# A minibinder for the FDX-ACB domain of a phenylalanine–tRNA ligase

The surface covered by the binder consisted of a helix, its neighboring loops and short stretches of strand, with both charged and nonpolar side chains. It belonged to the FDX-ACB domain of the phenylalanine–tRNA ligase beta subunit from Nitrosococcus oceani.

Target sequence: SKFPAIRRDIAFLVNANIPVQVVFDCLKGCESDILKEFQLFDVYTGKGIDPDKKSLALKLILQHPSYTLTDDRVNIFIERVMALLVTELGAIIR

Starting binder, 88 residues: QSRKDYARERLGLGPDEFVLLGDGVPLSSEMAKLILEASREVYNGGITTEEDALAVAERLIRENPNLSDEEIEILRKMALKFLKFKNQ

Modelled complex:
Amino acid sequence: SKFPAIRRDIAFLVNANIPVQVVFDCLKGCESDILKEFQLFDVYTGKGIDPDKKSLALKLILQHPSYTLTDDRVNIFIERVMALLVTELGAIIR
Amino acid sequence: QSRKDYARERLGLGPDEFVLLGDGVPLSSEMAKLILEASREVYNGGITTEEDALAVAERLIRENPNLSDEEIEILRKMALKFLKFKNQ
């Protein structure tokens, strides 16, 4: 696409027993034409996190083939992704 | 009504729309904001009882008089669900 891509990072806690692939499958189920890729770049278990939880950090790359995304459109999408993670996986947003 | 397995059927929704697992109600921008607000309040607000978690949902319902009956029920269910997650 000739229109700018926008990066957003999100982080959240999930139960440690939830496989990362389940998180990926949840994001793939969004079926959004603006979510071009996502990549896990951090997993943390340790001090400050309950032993039954893990913290995941994902990079999201957002882009539309026909127009430049506004901050408002991106923010709405991110809010919906976060709500999906919360409702489907019990993710905890801090 | 507990079809919370991995697969979800599409209902012809647009590219940025979601269907809540098992409920079939489209996830509007306003509901996403309210769900996230309820999650933050229950998780961070020292809430330990179902009565207090439901009070969060009831306040959000009062503040948003245009919510449908289905949306209202979702907020109540999610507030209790967030409390369960917090206590695990």

All structures and effects on binding were computed, and none was measured. Each candidate was compared with the parent sequence, the best design up to that point. Substituted positions below belong to the binder, and the residues they contacted belong to the target.

(1) The first candidate combined G to P at position 14 and E to D at 17, both in a loop, with F to R at 85 in helix 4. The starting binder had no reliable placement from which to read contacts. The predictions made this set a winner, and it became the parent sequence. D17 formed a salt bridge with target R73 and a backbone hydrogen bond to R80. R85 hydrogen-bonded to the backbone of V86 and T87, while P14 only grazed R73. The polar anchors may have settled the complex, though no substitution could be credited alone.

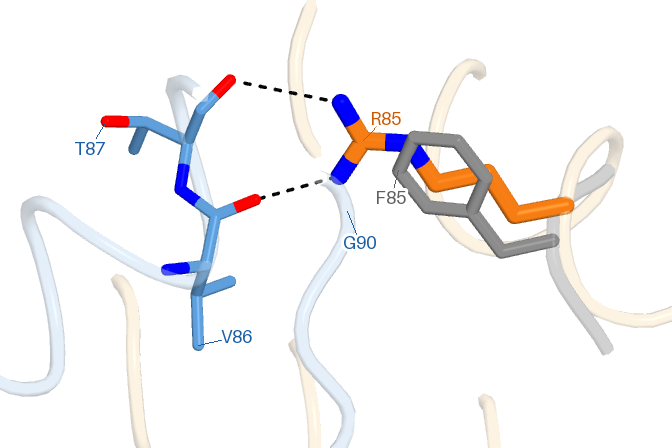
F to R at position 85 beside target V86, T87 and G90, with the old side chain gray, the new one orange and target residues blue. Only one of the repeated predictions is pictured each time, with dashes for its possible hydrogen bonds; the text follows the consensus of the predictions, so the two can differ.

(2) Next came L to F at loop position 20 and G to N at 22. L20 had brushed target C30 and L84, and G22 had made a backbone hydrogen bond to E88. Once these were introduced, the design was predicted to be a weaker binder. It could not be placed with confidence, leaving the cause unclear.

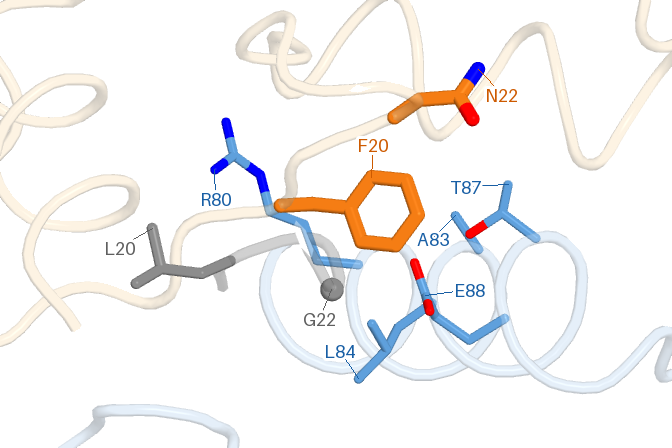
L to F at position 20 and G to N at 22, with target R80, A83, L84, T87 and E88.

(3) L to G at position 36 in helix 2 was paired with F to M at 82 in helix 4. L36 had rested on target E79, M82 and A83, and F82 on V86. The pair produced much weaker predicted binding, with no dependable docking. Glycine removes side-chain packing and tends to destabilize helices, either of which may have mattered.

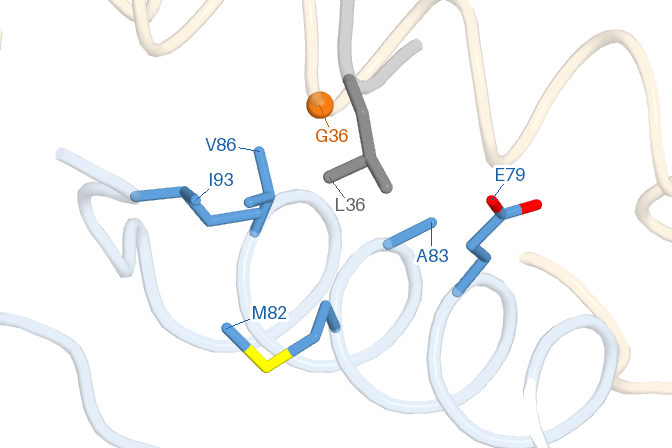
L to G at position 36, near target E79, M82 and A83.

(4) This candidate carried L to I at loop position 27, L to F at 36 and R to F at 85. L27 had lain against target R80 and A83, L36 against E79, M82 and A83, and R85 had bonded to the backbone of V86 and T87. For modelled binding, the combination was very harmful, and no clear complex emerged. Phenylalanine could not supply arginine's hydrogen bonds, and both leucine sites may have been sensitive to shape.

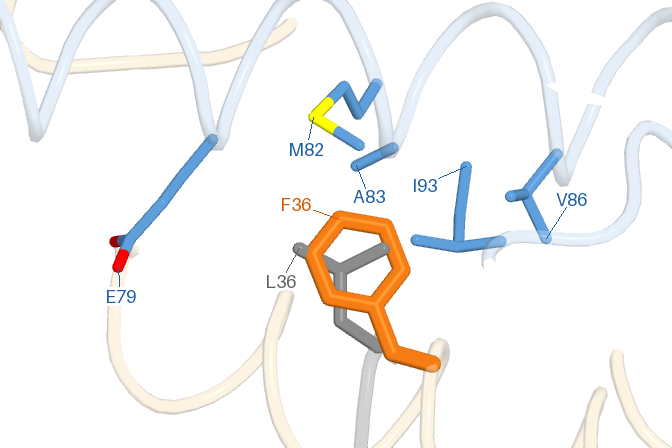
L to F at position 36, near target E79, M82 and A83.

(5) L to F at position 20 returned, now with F to V at 82. L20 had skimmed target C30 and L84, and F82 had leaned on V86. This candidate was predicted to bind more favorably than the parent sequence, and replaced it. F20 packed against E31, while V82 only grazed V86 and I92. Binder R3 gained a salt bridge with target E31 and binder L27 reached L84, although D17 lost its bridge to R73. Given candidate 2, the effect of F20 apparently depended on its companions.

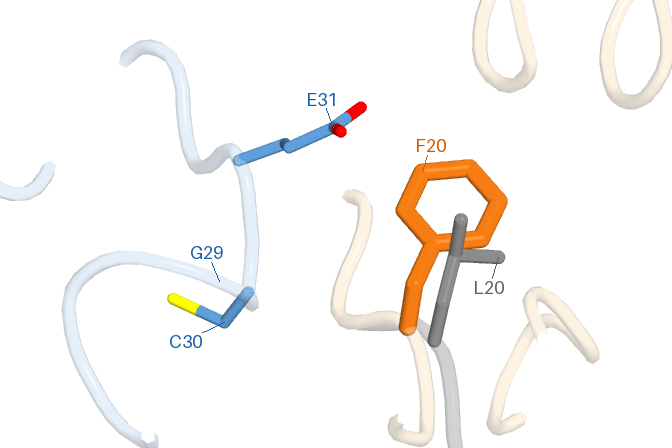
L to F at position 20, beside target G29, C30 and E31.

(6) K to M at position 4 in helix 1 accompanied L to E at both 21 and 27. K4 had bonded to target E31 and D33, L21 had touched T87, and L27 had covered R80, A83 and L84. Binding was expected to fall sharply, and the placement became uncertain. Losing a salt bridge while bringing carboxylates onto a largely nonpolar patch was a plausible cause.

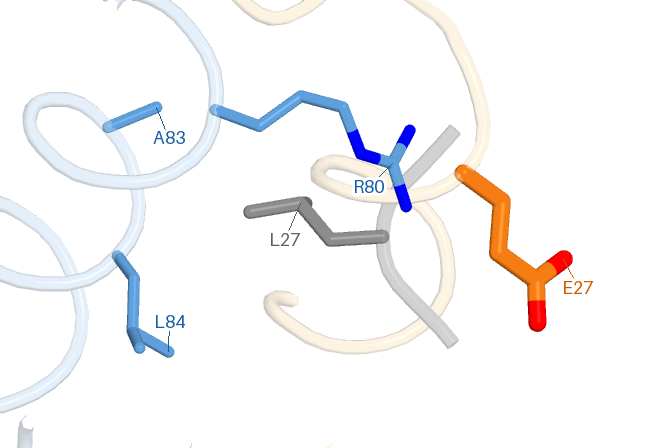
L to E at position 27, beside target R80, A83 and L84.

(7) The substitutions were L to I at position 21 and K to Q at 81 in helix 4. L21 had contacted target T87, while K81 had hydrogen-bonded to the backbone of T87 and E88 and lain along L89 and G90. The calculations marked this pair a loser. I21 shifted to L84, and Q81 scarcely reached T87. Lysine's length and charge probably suited the exposed carbonyls at the end of the target helix.

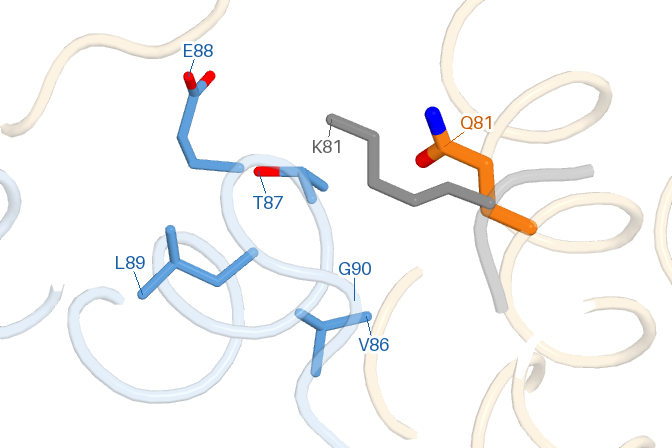
K to Q at position 81, near target T87, E88, L89 and G90.

(8) D to Y at position 17 was combined with M to L at 78 in helix 4. In this parent sequence, D17 had formed a salt bridge with target R80, and M78 had packed against V86 and T87. With these in place, the design was predicted to be a weaker binder. Y17 spread over I34, Y67, L69 and R73, while L78 largely withdrew. The added aromatic packing apparently did not repay the lost charge pairing and methionine contacts.

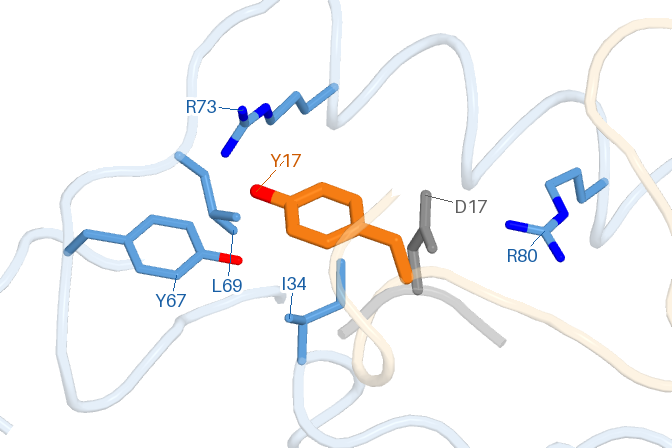
D to Y at position 17, among target I34, Y67, L69, R73 and R80.

(9) P to D at loop position 15 was joined by G to N at 22. P15 had only grazed target D33, and G22 had made a backbone hydrogen bond to E88. The result was tighter predicted binding, and both were carried forward. N22 kept that bond, and D15 made no lasting contact. The contacts did not explain the gain, particularly as N22 had also appeared in candidate 2.

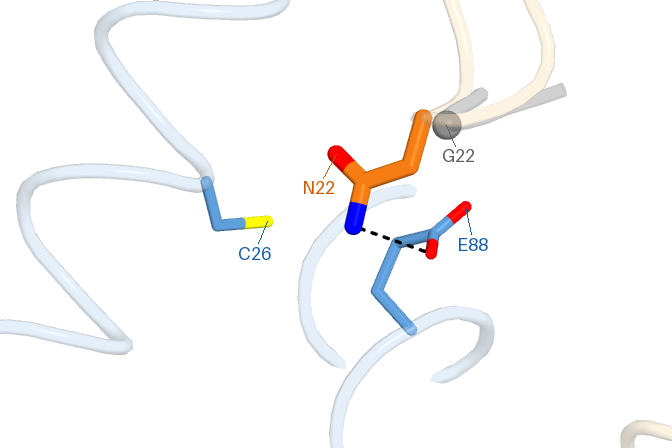
G to N at position 22, with target C26 and E88.

(10) This candidate had N to Q at position 22 and S to T at 29 in helix 2. N22 had held the backbone bond to target E88, and S29 had lightly touched I76 and R80. The changes were highly detrimental to computed binding. Q22 bonded to T87 instead, and T29 engaged I76 and R80. Binder F20 displaced V19 from target F77 and R80, suggesting that the loop had slipped into a poorer arrangement.

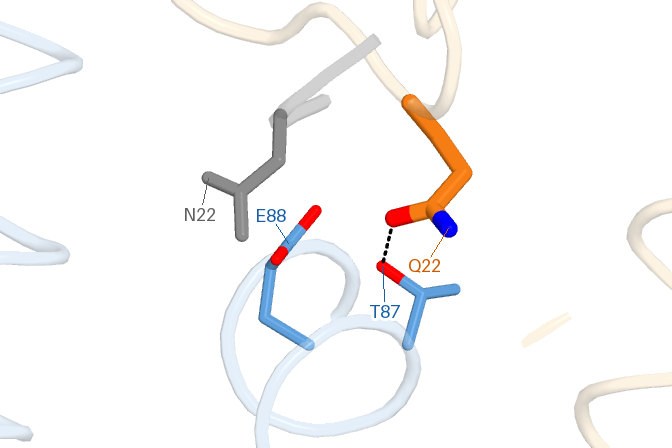
N to Q at position 22 near target T87 and E88, with the old binder superimposed on the new pose.

(11) L to I at position 27 came with Y to W at 43 in helix 2 and K to N at 81. L27 had covered target R80, A83 and L84, Y43 had met I92, and K81 had bonded to the backbone of T87 and E88. The candidate was predicted to bind far less favorably than the parent sequence. W43 added contact with K53, but I27 stopped packing against R80 and N81 lost steady contact altogether. As in candidate 7, a short amide seemed a poor replacement for lysine.

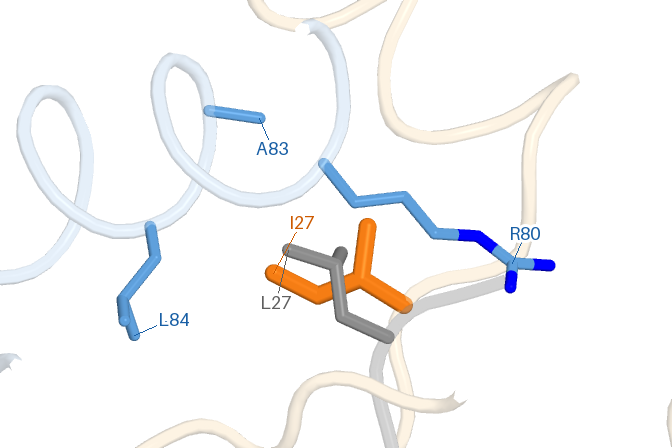
L to I at position 27, beside target R80, A83 and L84.

(12) L to F at position 21, N to V at 22 and A to V at 32 in helix 2 were made together. L21 had rested on target L84 and T87, N22 had bonded to E88, and A32 had sat against R80. A large decrease in binding was expected. F21 hardly touched L84, V22 traded the E88 bond for contact with T87, and V32 met E79, R80 and A83. Binder V19 left target F77 and R80, so the added bulk may have unseated the loop.

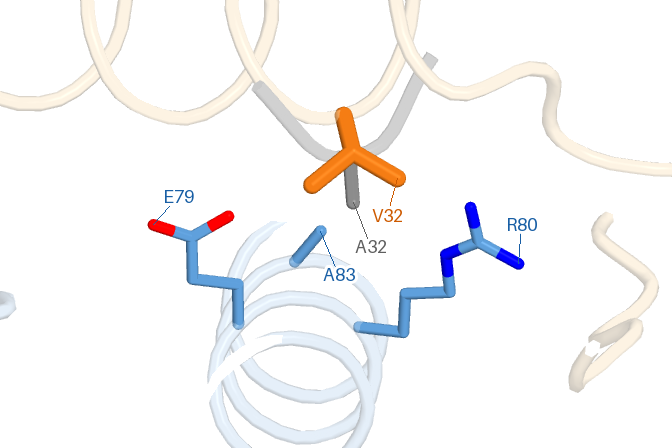
A to V at position 32, facing target E79, R80 and A83.

(13) V to I at position 19 was paired with L to Y at 27. Both loop residues had packed against target R80 and L84, with V19 also on F77 and L27 on A83. By prediction, the pair was a heavy loser, and no trustworthy placement was found. Enlarging two side chains that shared one patch may have overcrowded it.

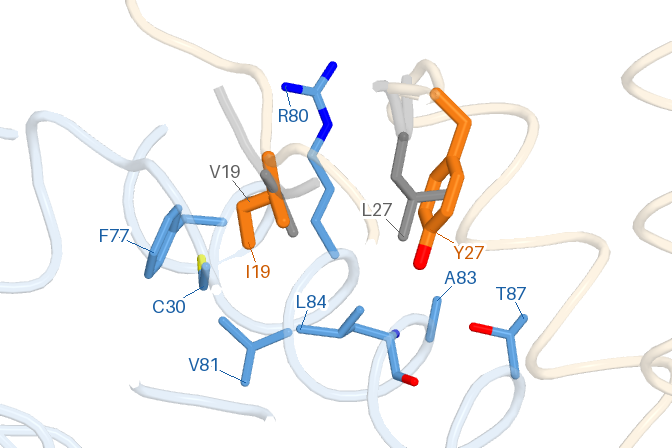
V to I at position 19 and L to Y at 27, around target F77, R80, A83 and L84.

(14) Helix 2 received S to P at position 29 and L to W at 36. S29 had skirted target I76 and R80, and L36 had lain on E79, M82 and A83. The design was modelled as a much weaker binder. P29 packed against I76 and R80, while W36 kept E79 but exchanged M82 and A83 for I93. Together with candidates 3 and 4, this suggested a site sized for leucine, although the proline may also have contributed.

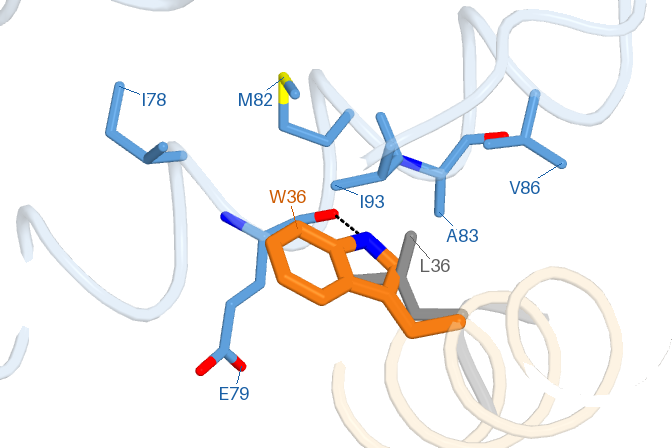
L to W at position 36, among target E79, M82, A83 and I93.

(15) N to Y at position 22 was combined with Y to M at 43. N22 had bonded to target E88, and Y43 had contacted I92. These substitutions gave far weaker computed binding. M43 retained I92, whereas Y22 lay against T87 and E88 without the hydrogen bond. Binder F20 again took V19's place on target F77 and R80, hinting that the loop's arrangement depended on position 22.

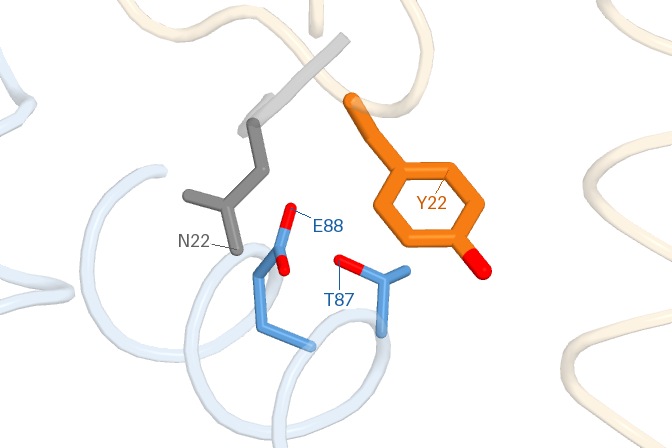
N to Y at position 22 near target T87 and E88, with the old binder superimposed on the new pose.

(16) R to W at position 3 in helix 1 accompanied L to R at 21. R3 had formed a salt bridge with target E31, and L21 had covered L84 and T87. For predicted binding, the pair was severely harmful. Both new side chains made only glancing contact, and binder N22 lost its bond to target E88. Removing a charge pair and placing a charge at a nonpolar site probably both carried a cost.

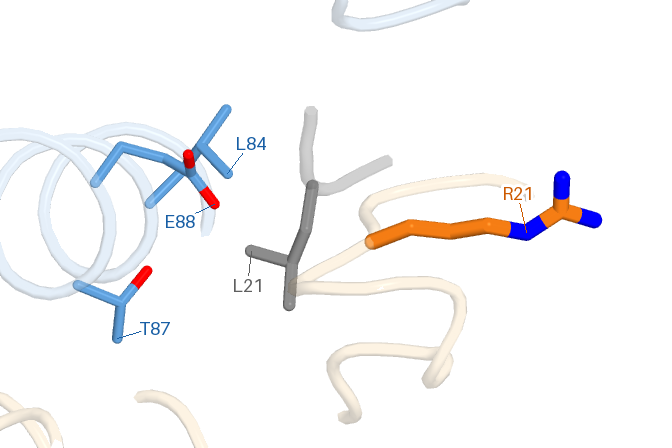
L to R at position 21, near target L84, T87 and E88.

(17) The loop received D to Q at position 17 and S to N at 28. D17 had paired with target R73 and made a backbone bond to R80, which S28 had just touched. The modelled candidate was predicted to bind less favorably than the parent sequence. Q17 kept the backbone bond but lost the salt bridge, and N28 remained peripheral. The missing negative charge was the likeliest explanation.

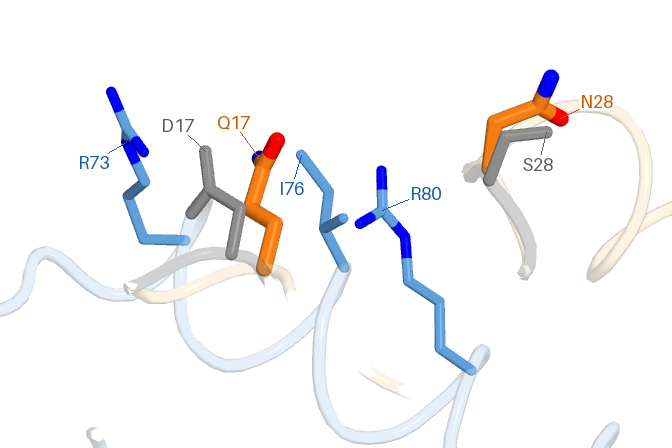
D to Q at position 17 and S to N at 28, with target R73, I76 and R80.

(18) This candidate carried R to I at position 3, D to F at 17 and I to V at 74 in helix 4. R3 and D17 had formed salt bridges with target E31 and R73, respectively, and I74 had brushed T87. Binding was expected to drop steeply, and the model gave no secure placement. Two charge pairs that may have oriented the binder had been removed at once.

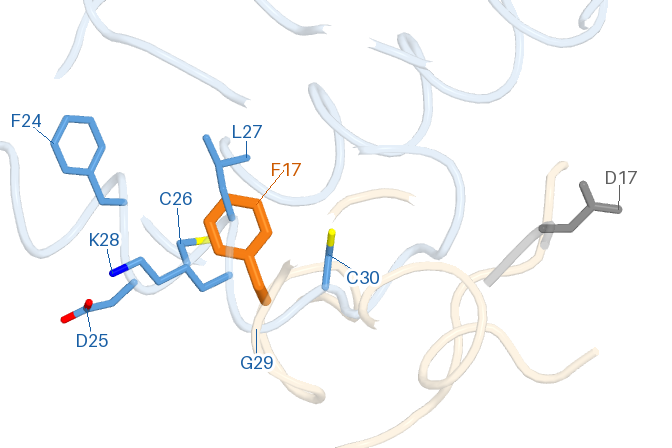
D to F at position 17, with the candidate superimposed on the earlier design's pose and target F24 through C30 drawn.

(19) L to N at position 21 was paired with R to V at 40 in helix 2. L21 had packed against target L84 and T87, and R40 had grazed I93. The predictions made this pair a loser by a wide margin. V40 remained marginal, N21 made only faint contact with L84 and E88, and binder N22 lost its E88 bond. As in candidate 16, L21 appeared to support the surrounding loop.

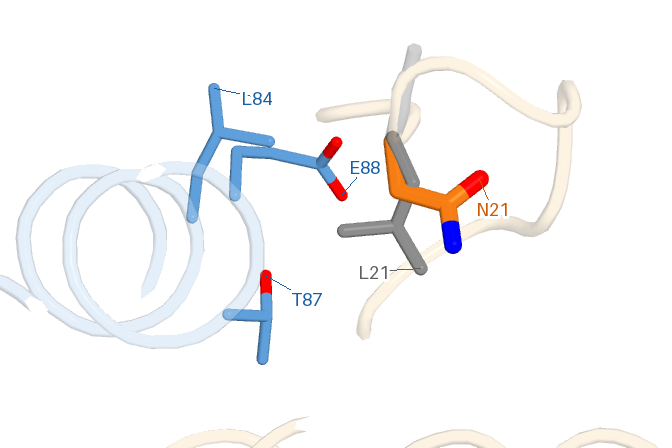
L to N at position 21, near target L84, T87 and E88.

Candidate 9 was the best design overall, with a confidently modelled interface and far better predicted binding than the starting binder. It retained G to P at position 14, P to D at 15, E to D at 17, L to F at 20, G to N at 22, F to V at 82 and F to R at 85.

Final binder: QSRKDYARERLGLPDDDFVFLNDGVPLSSEMAKLILEASREVYNGGITTEEDALAVAERLIRENPNLSDEEIEILRKMALKVLKRKNQ

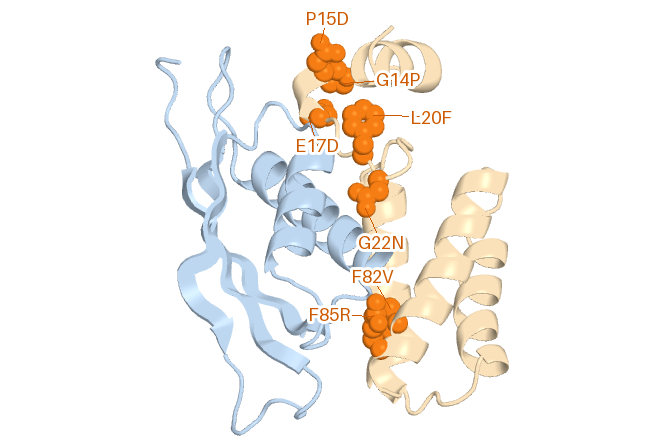
The whole final complex, with the target pale blue, the binder pale orange and side chains that differ from the start as orange spheres.

Because substitutions were always combined, the preferences of single positions remained inferences. At the center, the predictions favored moderately sized aliphatic side chains on the target helix: binder V19, L21 and L27 around target L84, and binder L36 over E79, M82 and A83. Binder I35, M78 and Y43 extended this packing toward target V86 and I92.

Around that center, the predictions favored complementary charges. Binder R3 and K4 met target E31 and D33, while binder D16 and D17 met target R73. The long basic side chains of binder K81 and R85 reached the target backbone from T87 to L89, and binder N22 held a backbone bond to E88.

The predictions disfavored candidates that put charges, aromatic rings or even isoleucine in place of binder L21 or L27, resized L36, neutralized R3 or D17, shortened K81 or replaced N22 with Q, V or Y. New contacts gave little benefit in the model when they came at the expense of these anchors.